The binding site on this DUF3786 domain-containing protein poses a problem of mixed chemistry. Its strands and loops present aromatic and aliphatic side chains alongside charged groups, so a binder must cover nonpolar surface while satisfying any polar atoms that it shields from water.

Target sequence: MATLTHGGEYACAFELKLLDWERYSHDEDTDIKTVPLGEAYTLWVKYRMELRVGDGILYKSAKETTLVLEDIKRLIEELQQLADGSKDEVAFDPIEPDFGLVIRRLSKSSLIFDVDVWIDFPNQVSCFYGGYGPGLYFWVDASDIERFASQLGAELHAIFYGMKREEI

Starting minibinder, 77 residues: GKRKPDIKEVLREENTDVSVAIKEIAYSLTKGKKVTIEKVKERIKDLPEDEQKKILDIAEDLLEGGPGFVSEFIFRR

Backbone model:
């Protein structure tokens, strides 16, 4: 499970659990052996998400949803760039999003970032125009961002290579 | 009054000197770091006096309430 959180007693948290992958239906005529692993346009990653405040659950996925593999890979890379200082903002813009995520450094000299995260269901979005459904606004540092990116990377690796390498 | 309800608006503002100072306090409180009014005064000493007053008014409320109070202002709605 990958968790973006500041930690502590009343910790705000956004959690992603990457579960499995699936191939887009238009690729069924393509021999999977001829498509490199990680070709973004052919692979979708199944996931669930959660929003928490301390012990309270604000939102929890009822069923899995999907993101294009390349969009998750780009998110991980951009989070790493945000944490190492080569970027000041990440605004996640995937194909068919079910959540929004924006992380922005408070100022050029700050070690602190604001996090704006919200649930973005198509049918529920029309009821919450401008808000996109339930969401959290909280603050993290670079180590919190780096941990989230590392956890996403580990989950992604487990989906495609299993746990055998980590057990060794 | 405006003193109390403005915390949510300040925390949602585009990053100004006032909003950044308040967000730093909120971050520190949620991390469990020690925050005192003296540290806040030193942090903001070079800002305009009207901004210092606004920051200190909000900071007193945040310090009194601690991280539990901060958690009331984190919902996006």
């Amino acid at each position: 499970m990958a968790t973006l959180t500041h930690g502590g007693e009343y910790a705000c948290a956004f959690e992603l659990k990457l579960l499995d992958w699936e191939r887009y239906s238009h690729d069924e005529d393509t021999d999977i052996k001829t498509v490199p692993l990680g070709e973004a346009y052919t692979l979708w990653v199944k996931y669930r998400m959660e929003l928490r405040v301390g012990d309270g659950i604000l939102y929890k996925s009822a069923k899995e949803t999907t993101l294009v593999l390349e969009d998750i890979k780009r998110l991980i890379e951009e989070l790493q760039q945000l944490a190492d200082g080569s970027k000041d903002e990440v605004a996640f813009d995937p194909i068919e999003p079910d959540f929004g995520l924006v992380i922005r450094r408070l100022s050029k000299s700050s070690l602190i970032f604001d996090v704006d995260v919200w649930i973005d269901f198509p049918n529920q979005v029309s009821c919450f125009y401008g808000g996109y459904g339930p969401g959290l606004y909280f603050w993290v540092d670079a180590s919190d961002i780096e941990r989230f990116a590392s956890q996403l990377g580990a989950e992604l690796h487990a989906i495609f290579y299993g746990m055998k390498r980590e057990e060794i | 009054g405006k003193r109390k309800p403005d915390i949510k608006e300040v925390l949602r503002e585009e990053n100004t000197d006032v909003s950044v100072a308040i967000k730093e306090i909120a971050y520190s409180l949620t991390k469990g770091k020690k925050v005192t009014i003296e540290k806040v005064k030193e942090r903001i000493k070079d800002l305009p006096e009207d901004e210092q007053k606004k920051i200190l008014d909000i900071a007193e409320d945040l310090l009194e309430g601690g991280p539990g109070f901060v958690s009331e202002f984190i919902f996006r709605r």

All structures and binding effects described here come from computation rather than measurement. Each mutant is made from, and compared with, the baseline, meaning the best design so far. Changes are always to binder residues.

## Mutant 1

P67->K and I74->L both fall in helix 5. P67 rests on target Y10, while I74 contacts target C12, V53 and L136 and hydrogen-bonds to Y137, backbone to backbone. In predicted binding, the variant is impaired. K67 lies against target E9, and L74 keeps C12 and the hydrogen bond but trades V53 and L136 for target F138 and W139. Either shift in packing could be responsible.

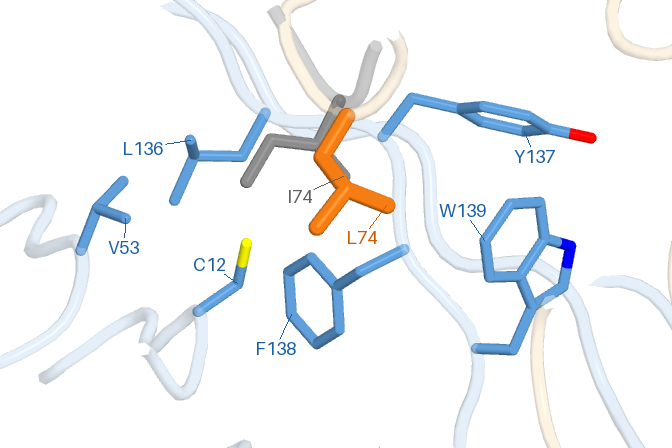
I74->L beside target C12, V53, L136 and W139, with the old side chain gray, the new one orange and target residues blue. Throughout, dashed lines are the polar contacts of just the one model drawn; the discussion ignores those that don't recur across predictions.

## Mutant 2

K23->W is paired with G68->L. K23, in helix 2, lies against target L106 and W139, forms a salt bridge with D114 and hydrogen-bonds to Y137. G68, in helix 5, grazes target Y10. Against the target, this form is predicted to perform far worse than the baseline. No reliable complex emerges, perhaps because the lysine's polar bonds are lost or either larger residue crowds the interface.

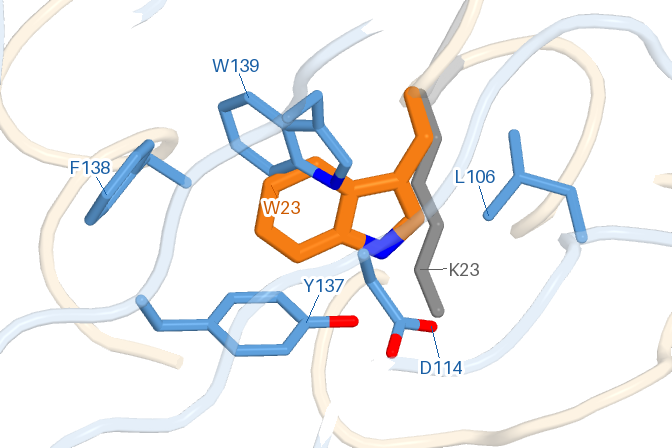
K23->W, laid onto the baseline pose, near target L106, D114, Y137 and W139.

## Mutant 3

S71->E replaces a helix 5 serine that touches target Y10. Swapped into the baseline, the change severely impairs predicted binding. The binder's placement becomes uncertain; a longer, charged side chain may be hard to accommodate against the aromatic ring.

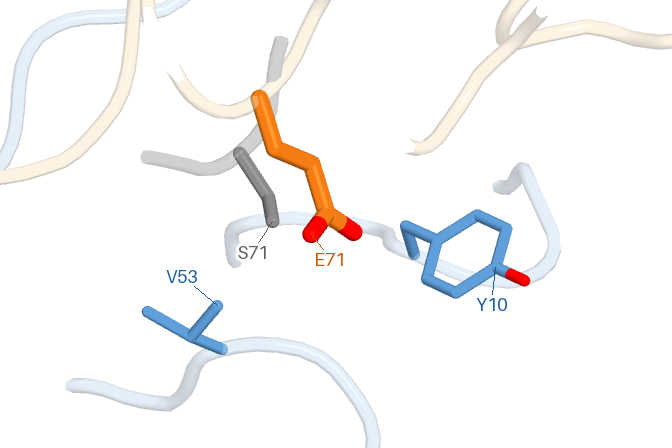
S71->E with target Y10 and V53.

## Mutant 4

T30->L alters a helix 2 residue lying against target H6. In terms of modelled binding, the variant is improved, and it becomes the baseline. L30 reaches target W139, and covering that indole with a nonpolar side chain probably outweighs the losses nearby: binder Y27's packing against target D141, and binder K31's salt bridge to target D144.

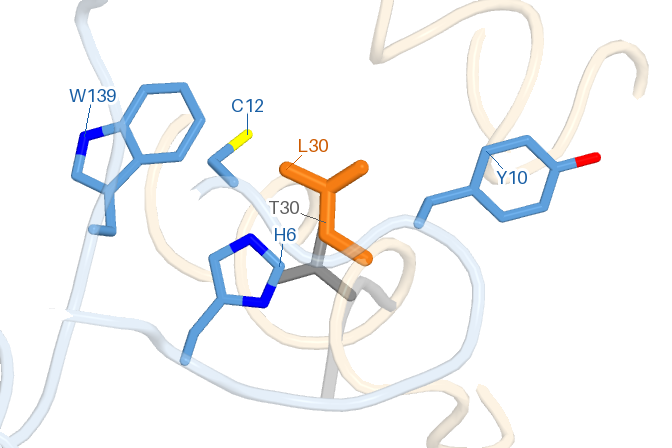
T30->L with target H6, Y10, C12 and W139.

## Mutant 5

G68->A accompanies R76->M. G68 only brushes target Y10, whereas R76, in the C-terminal loop, forms a salt bridge with target D116, lies against W118 and shares a backbone hydrogen bond with G135. This form is expected to bind less well than the baseline. A68 and binder S71 contact target Y10, and binder K31 regains its salt bridge, but M76 finds no lasting partner. Binder R12 and F75 also lose target Y137 and L58, respectively. Loss of the arginine's anchoring is a plausible cause, though it is not isolated.

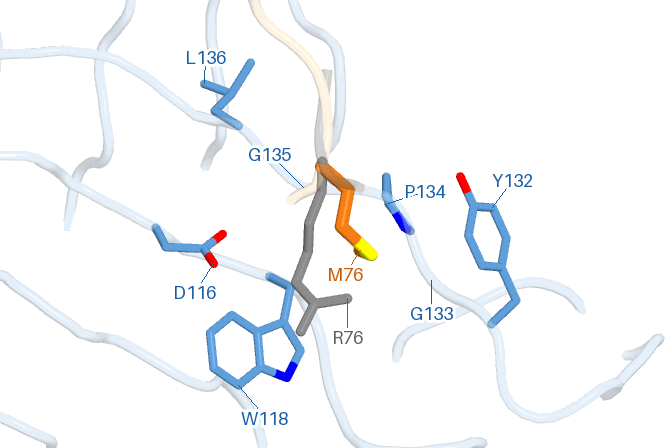
R76->M with target D116, W118 and G135.

## Mutant 6

E14->F, in the loop after helix 1, is combined with S71->V in helix 5. Neither old residue holds a steady target contact in the current baseline. Together, the changes greatly boost predicted binding, and both are carried forward with L30. F14 lies against target R104, V71 meets target Y10 and V53, and binder I74 gains target W139. An aromatic ring pairs well with arginine, and valine plausibly suits the nonpolar patch better than glutamate does, but their separate contributions are unknown.

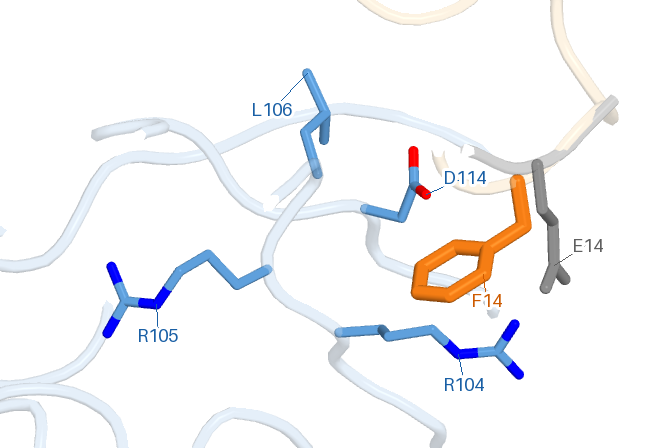
E14->F with target R104, R105, L106 and D114.

## Mutant 7

R12->K and L30->Y alter a helix 1 contact with target Y137 and a helix 2 contact with target H6 and W139. In computed binding, the variant is severely impaired. It has no dependable docked structure. Tyrosine may be too large where leucine fits, or lysine may poorly replace arginine's flat guanidinium group against Y137.

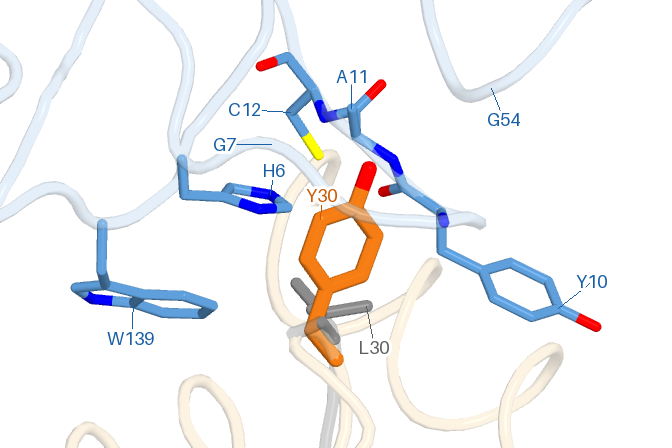
L30->Y, laid onto the baseline pose, near target H6, Y10, C12 and W139.

## Mutant 8

R77->Q changes the binder's C-terminal residue, which only skims target Y132. Against the target, this form is modelled as on a par with the baseline, and it is not adopted. Q77 makes no persistent contact, suggesting that this position contributes little with either side chain.

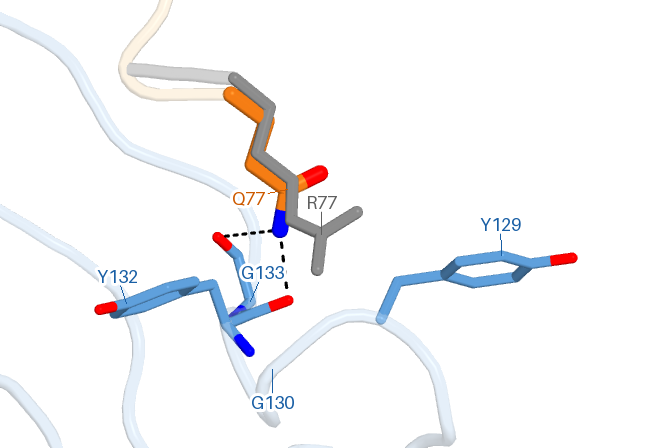
R77->Q with target Y129, G130, Y132 and G133.

## Mutant 9

A26->R replaces a helix 2 alanine that sits against target W139. Introduced into the baseline, the change sharply weakens predicted binding. The binder cannot be placed reliably, probably because a space suited to a methyl group cannot hold a long, charged side chain.

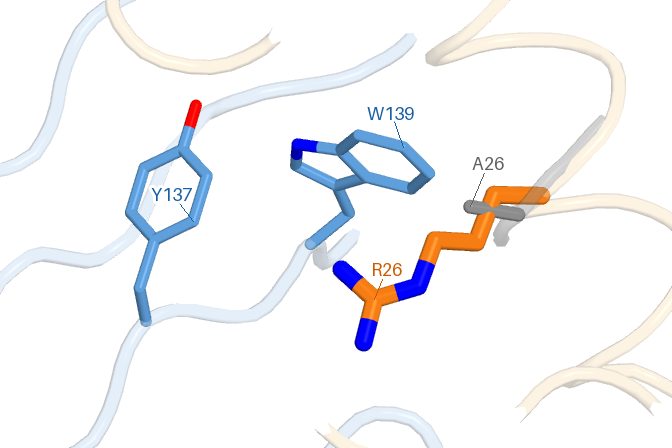
A26->R with target Y137 and W139.

## Mutant 10

R12->T and E24->A shorten residues in helices 1 and 2 that touch target Y137 and I112, respectively. The variant's expected binding is greatly impaired. No trustworthy arrangement of the chains results. Long charged residues also supply packing surface through their methylene groups, and either truncation may remove some that matters.

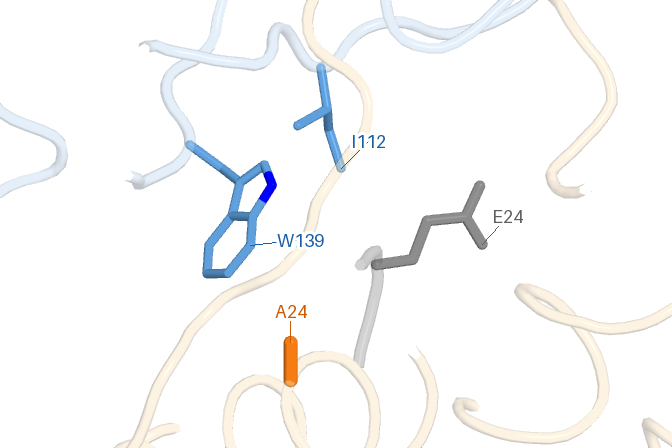
E24->A, laid onto the baseline pose, near target I112 and W139.

## Mutant 11

P67->Y and V71->F put aromatic rings into helix 5, where both old residues touch target Y10 and V71 also meets target V53. This form is computed to perform far worse than the baseline. Its contacts cannot be assigned with confidence, but the rings may overfill the space around Y10 that compact side chains occupy.

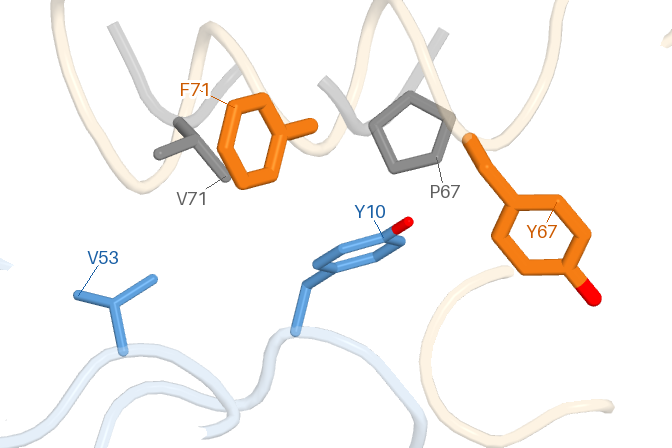
V71->F and P67->Y with target Y10 and V53.

## Mutant 12

K23->W is now made alone, replacing the lysine that bonds to target D114 and Y137 and lies along L106 and W139. Placed in the baseline, the change strongly impairs modelled binding. Again no reliable complex forms, so tryptophan is enough for this outcome without G68->L. Its bulk and its inability to pair with the aspartate's charge are both likely reasons.

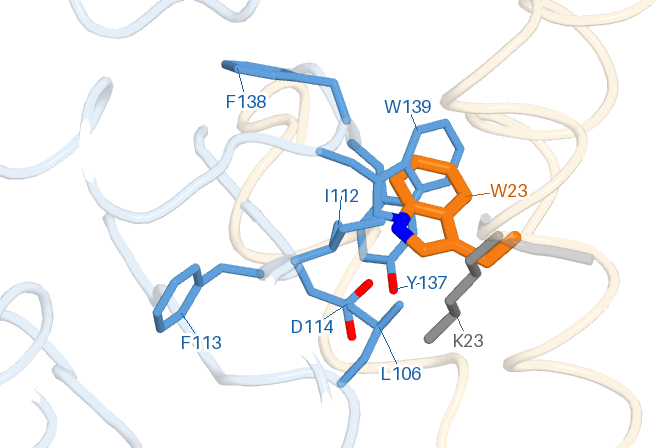
K23->W, laid onto the baseline pose, near target L106, I112, D114, Y137 and W139.

## Mutant 13

E24->R reverses a charge beside target I112, while I74->L reshapes a side chain touching target C12, V53, L136 and W139. Predicted binding for the variant is severely impaired, and its bound geometry is unresolved. Both mutants containing L74 fare poorly, hinting that isoleucine's branching fits better, but neither separates it from the accompanying change.

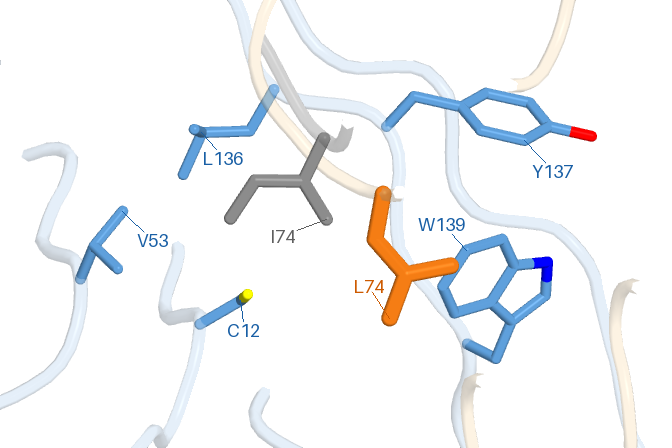
I74->L, laid onto the baseline pose, near target C12, V53, L136 and W139.

## Mutant 14

K23->F puts a ring smaller than tryptophan's in place of the helix 2 lysine bonded to target D114 and Y137. Against the target, this form is expected to do far worse than the baseline. No convincing binding mode appears. Nonpolar surface alone seems unable to replace a flexible chain with a charged tip.

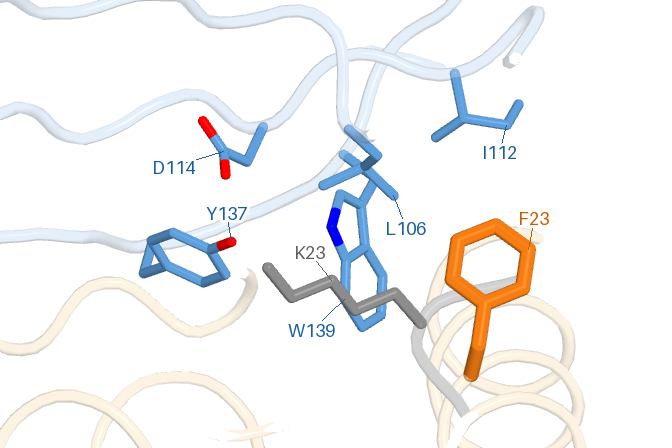
K23->F with target L106, D114, Y137 and W139.

## Mutant 15

V20->W enlarges a helix 2 residue touching target L106, and R76->Y replaces the loop arginine that engages target D116, W118 and G135. Swapped into the baseline, the pair greatly reduces predicted binding. The model leaves the binder's position in doubt. Crowding at L106 could contribute, as could loss of the salt bridge, which neither tyrosine nor methionine can form.

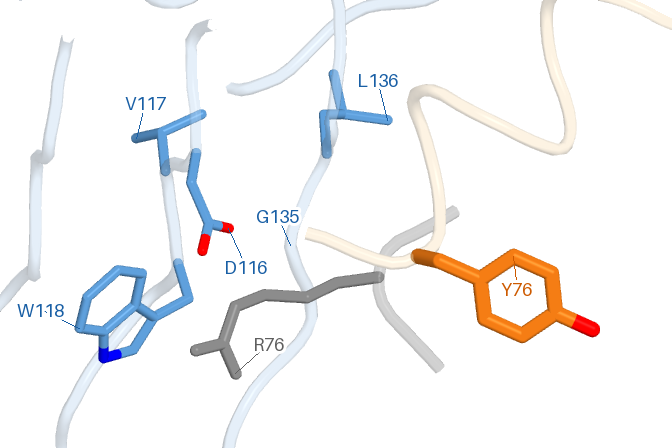
R76->Y, laid onto the baseline pose, near target D116, W118 and G135.

## Mutant 16

K23->Y replaces the helix 2 partner of target D114 and Y137, and P67->Q replaces the helix 5 proline against target Y10. In modelled binding, the variant is heavily impaired, with no well-defined complex. Q67 may contribute, but the result matches the other aromatics at position 23 and suggests that a hydroxyl cannot stand in for the positive charge.

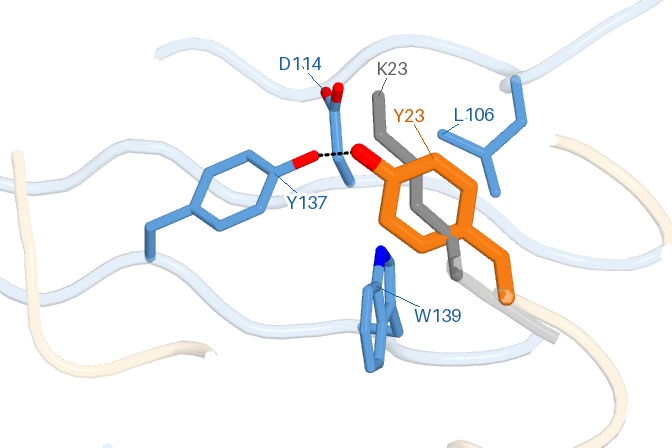
K23->Y with target L106, D114, Y137 and W139.

## Mutant 17

A26->I adds nonpolar bulk where helix 2 meets target W139. This form is predicted to bind far less well than the baseline. I26 still touches W139, but binder R12, V71 and I74 lose target Y137, V53 and W139, respectively. The larger residue probably props the surfaces apart. Taken with A26->R, this points to a size limit regardless of charge.

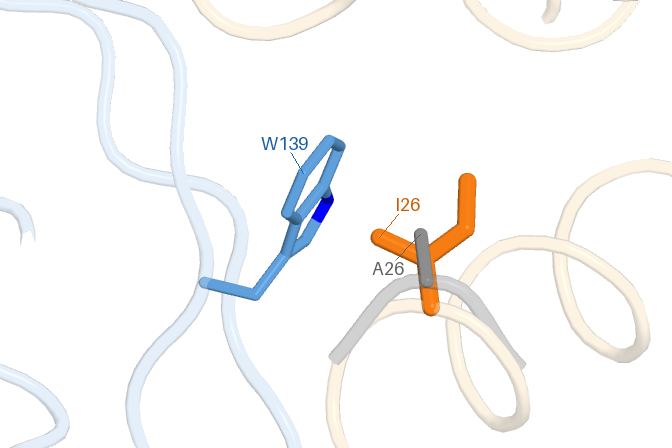
A26->I with target W139.

## Mutant 18

L11->F alters a helix 1 residue that contacts target W139 and hydrogen-bonds through its backbone to target Y137. In the baseline, the change impairs computed binding. F11 still meets W139, but the hydrogen bond disappears and binder I74 loses target L136, suggesting that the ring shifts how the binder sits.

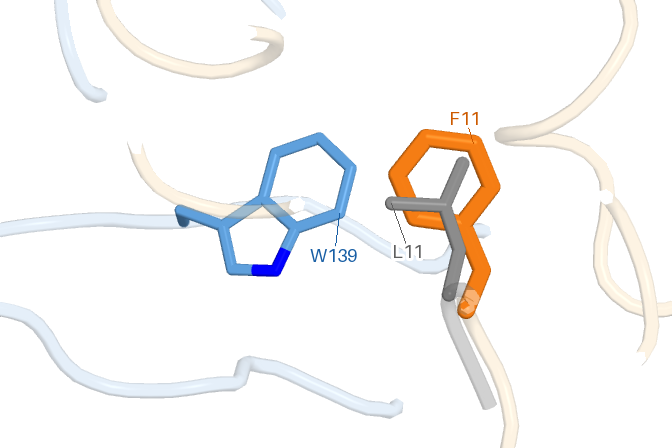
L11->F with target W139.

## The resulting design

The best design overall carries E14->F, T30->L and S71->V. It is predicted to bind far better than the starting design, and its interface is modelled with confidence.

Final sequence: GKRKPDIKEVLREFNTDVSVAIKEIAYSLLKGKKVTIEKVKERIKDLPEDEQKKILDIAEDLLEGGPGFVVEFIFRR

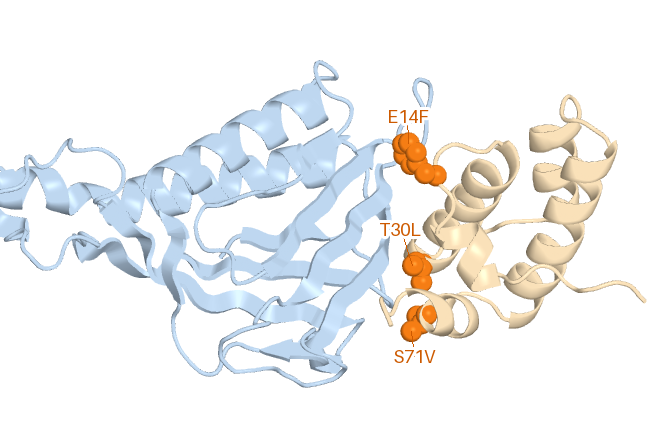
The whole final complex, with the target pale blue, the binder pale orange and the side chains changed from the start as orange spheres.

## What the target wants

The predictions favor a close nonpolar fit around target W139, supplied by binder L11, A26, Y27, L30 and I74. Leucine is preferred to threonine at position 30 and to phenylalanine at 11, while position 26 is best kept as small as alanine. Binder I74 and F75 cover target V53 and L136, and the backbones of binder I74 and R76 pair with target Y137 and G135.

They also favor positive partners for the target's aspartates: binder K23 for D114 and, less certainly, R76 for D116. An aromatic residue at binder position 14, against target R104, and a compact nonpolar one at 71, against target Y10 and V53, are supported as a pair.

The changes to avoid, on these predictions, are aromatics at binder position 23, added bulk at 26 or 11, and glutamate at 71. Replacing binder R12, V20, E24, P67, G68, I74 or R76, or putting rings at 30 or 71, also looks unfavorable, though that evidence comes only from paired changes.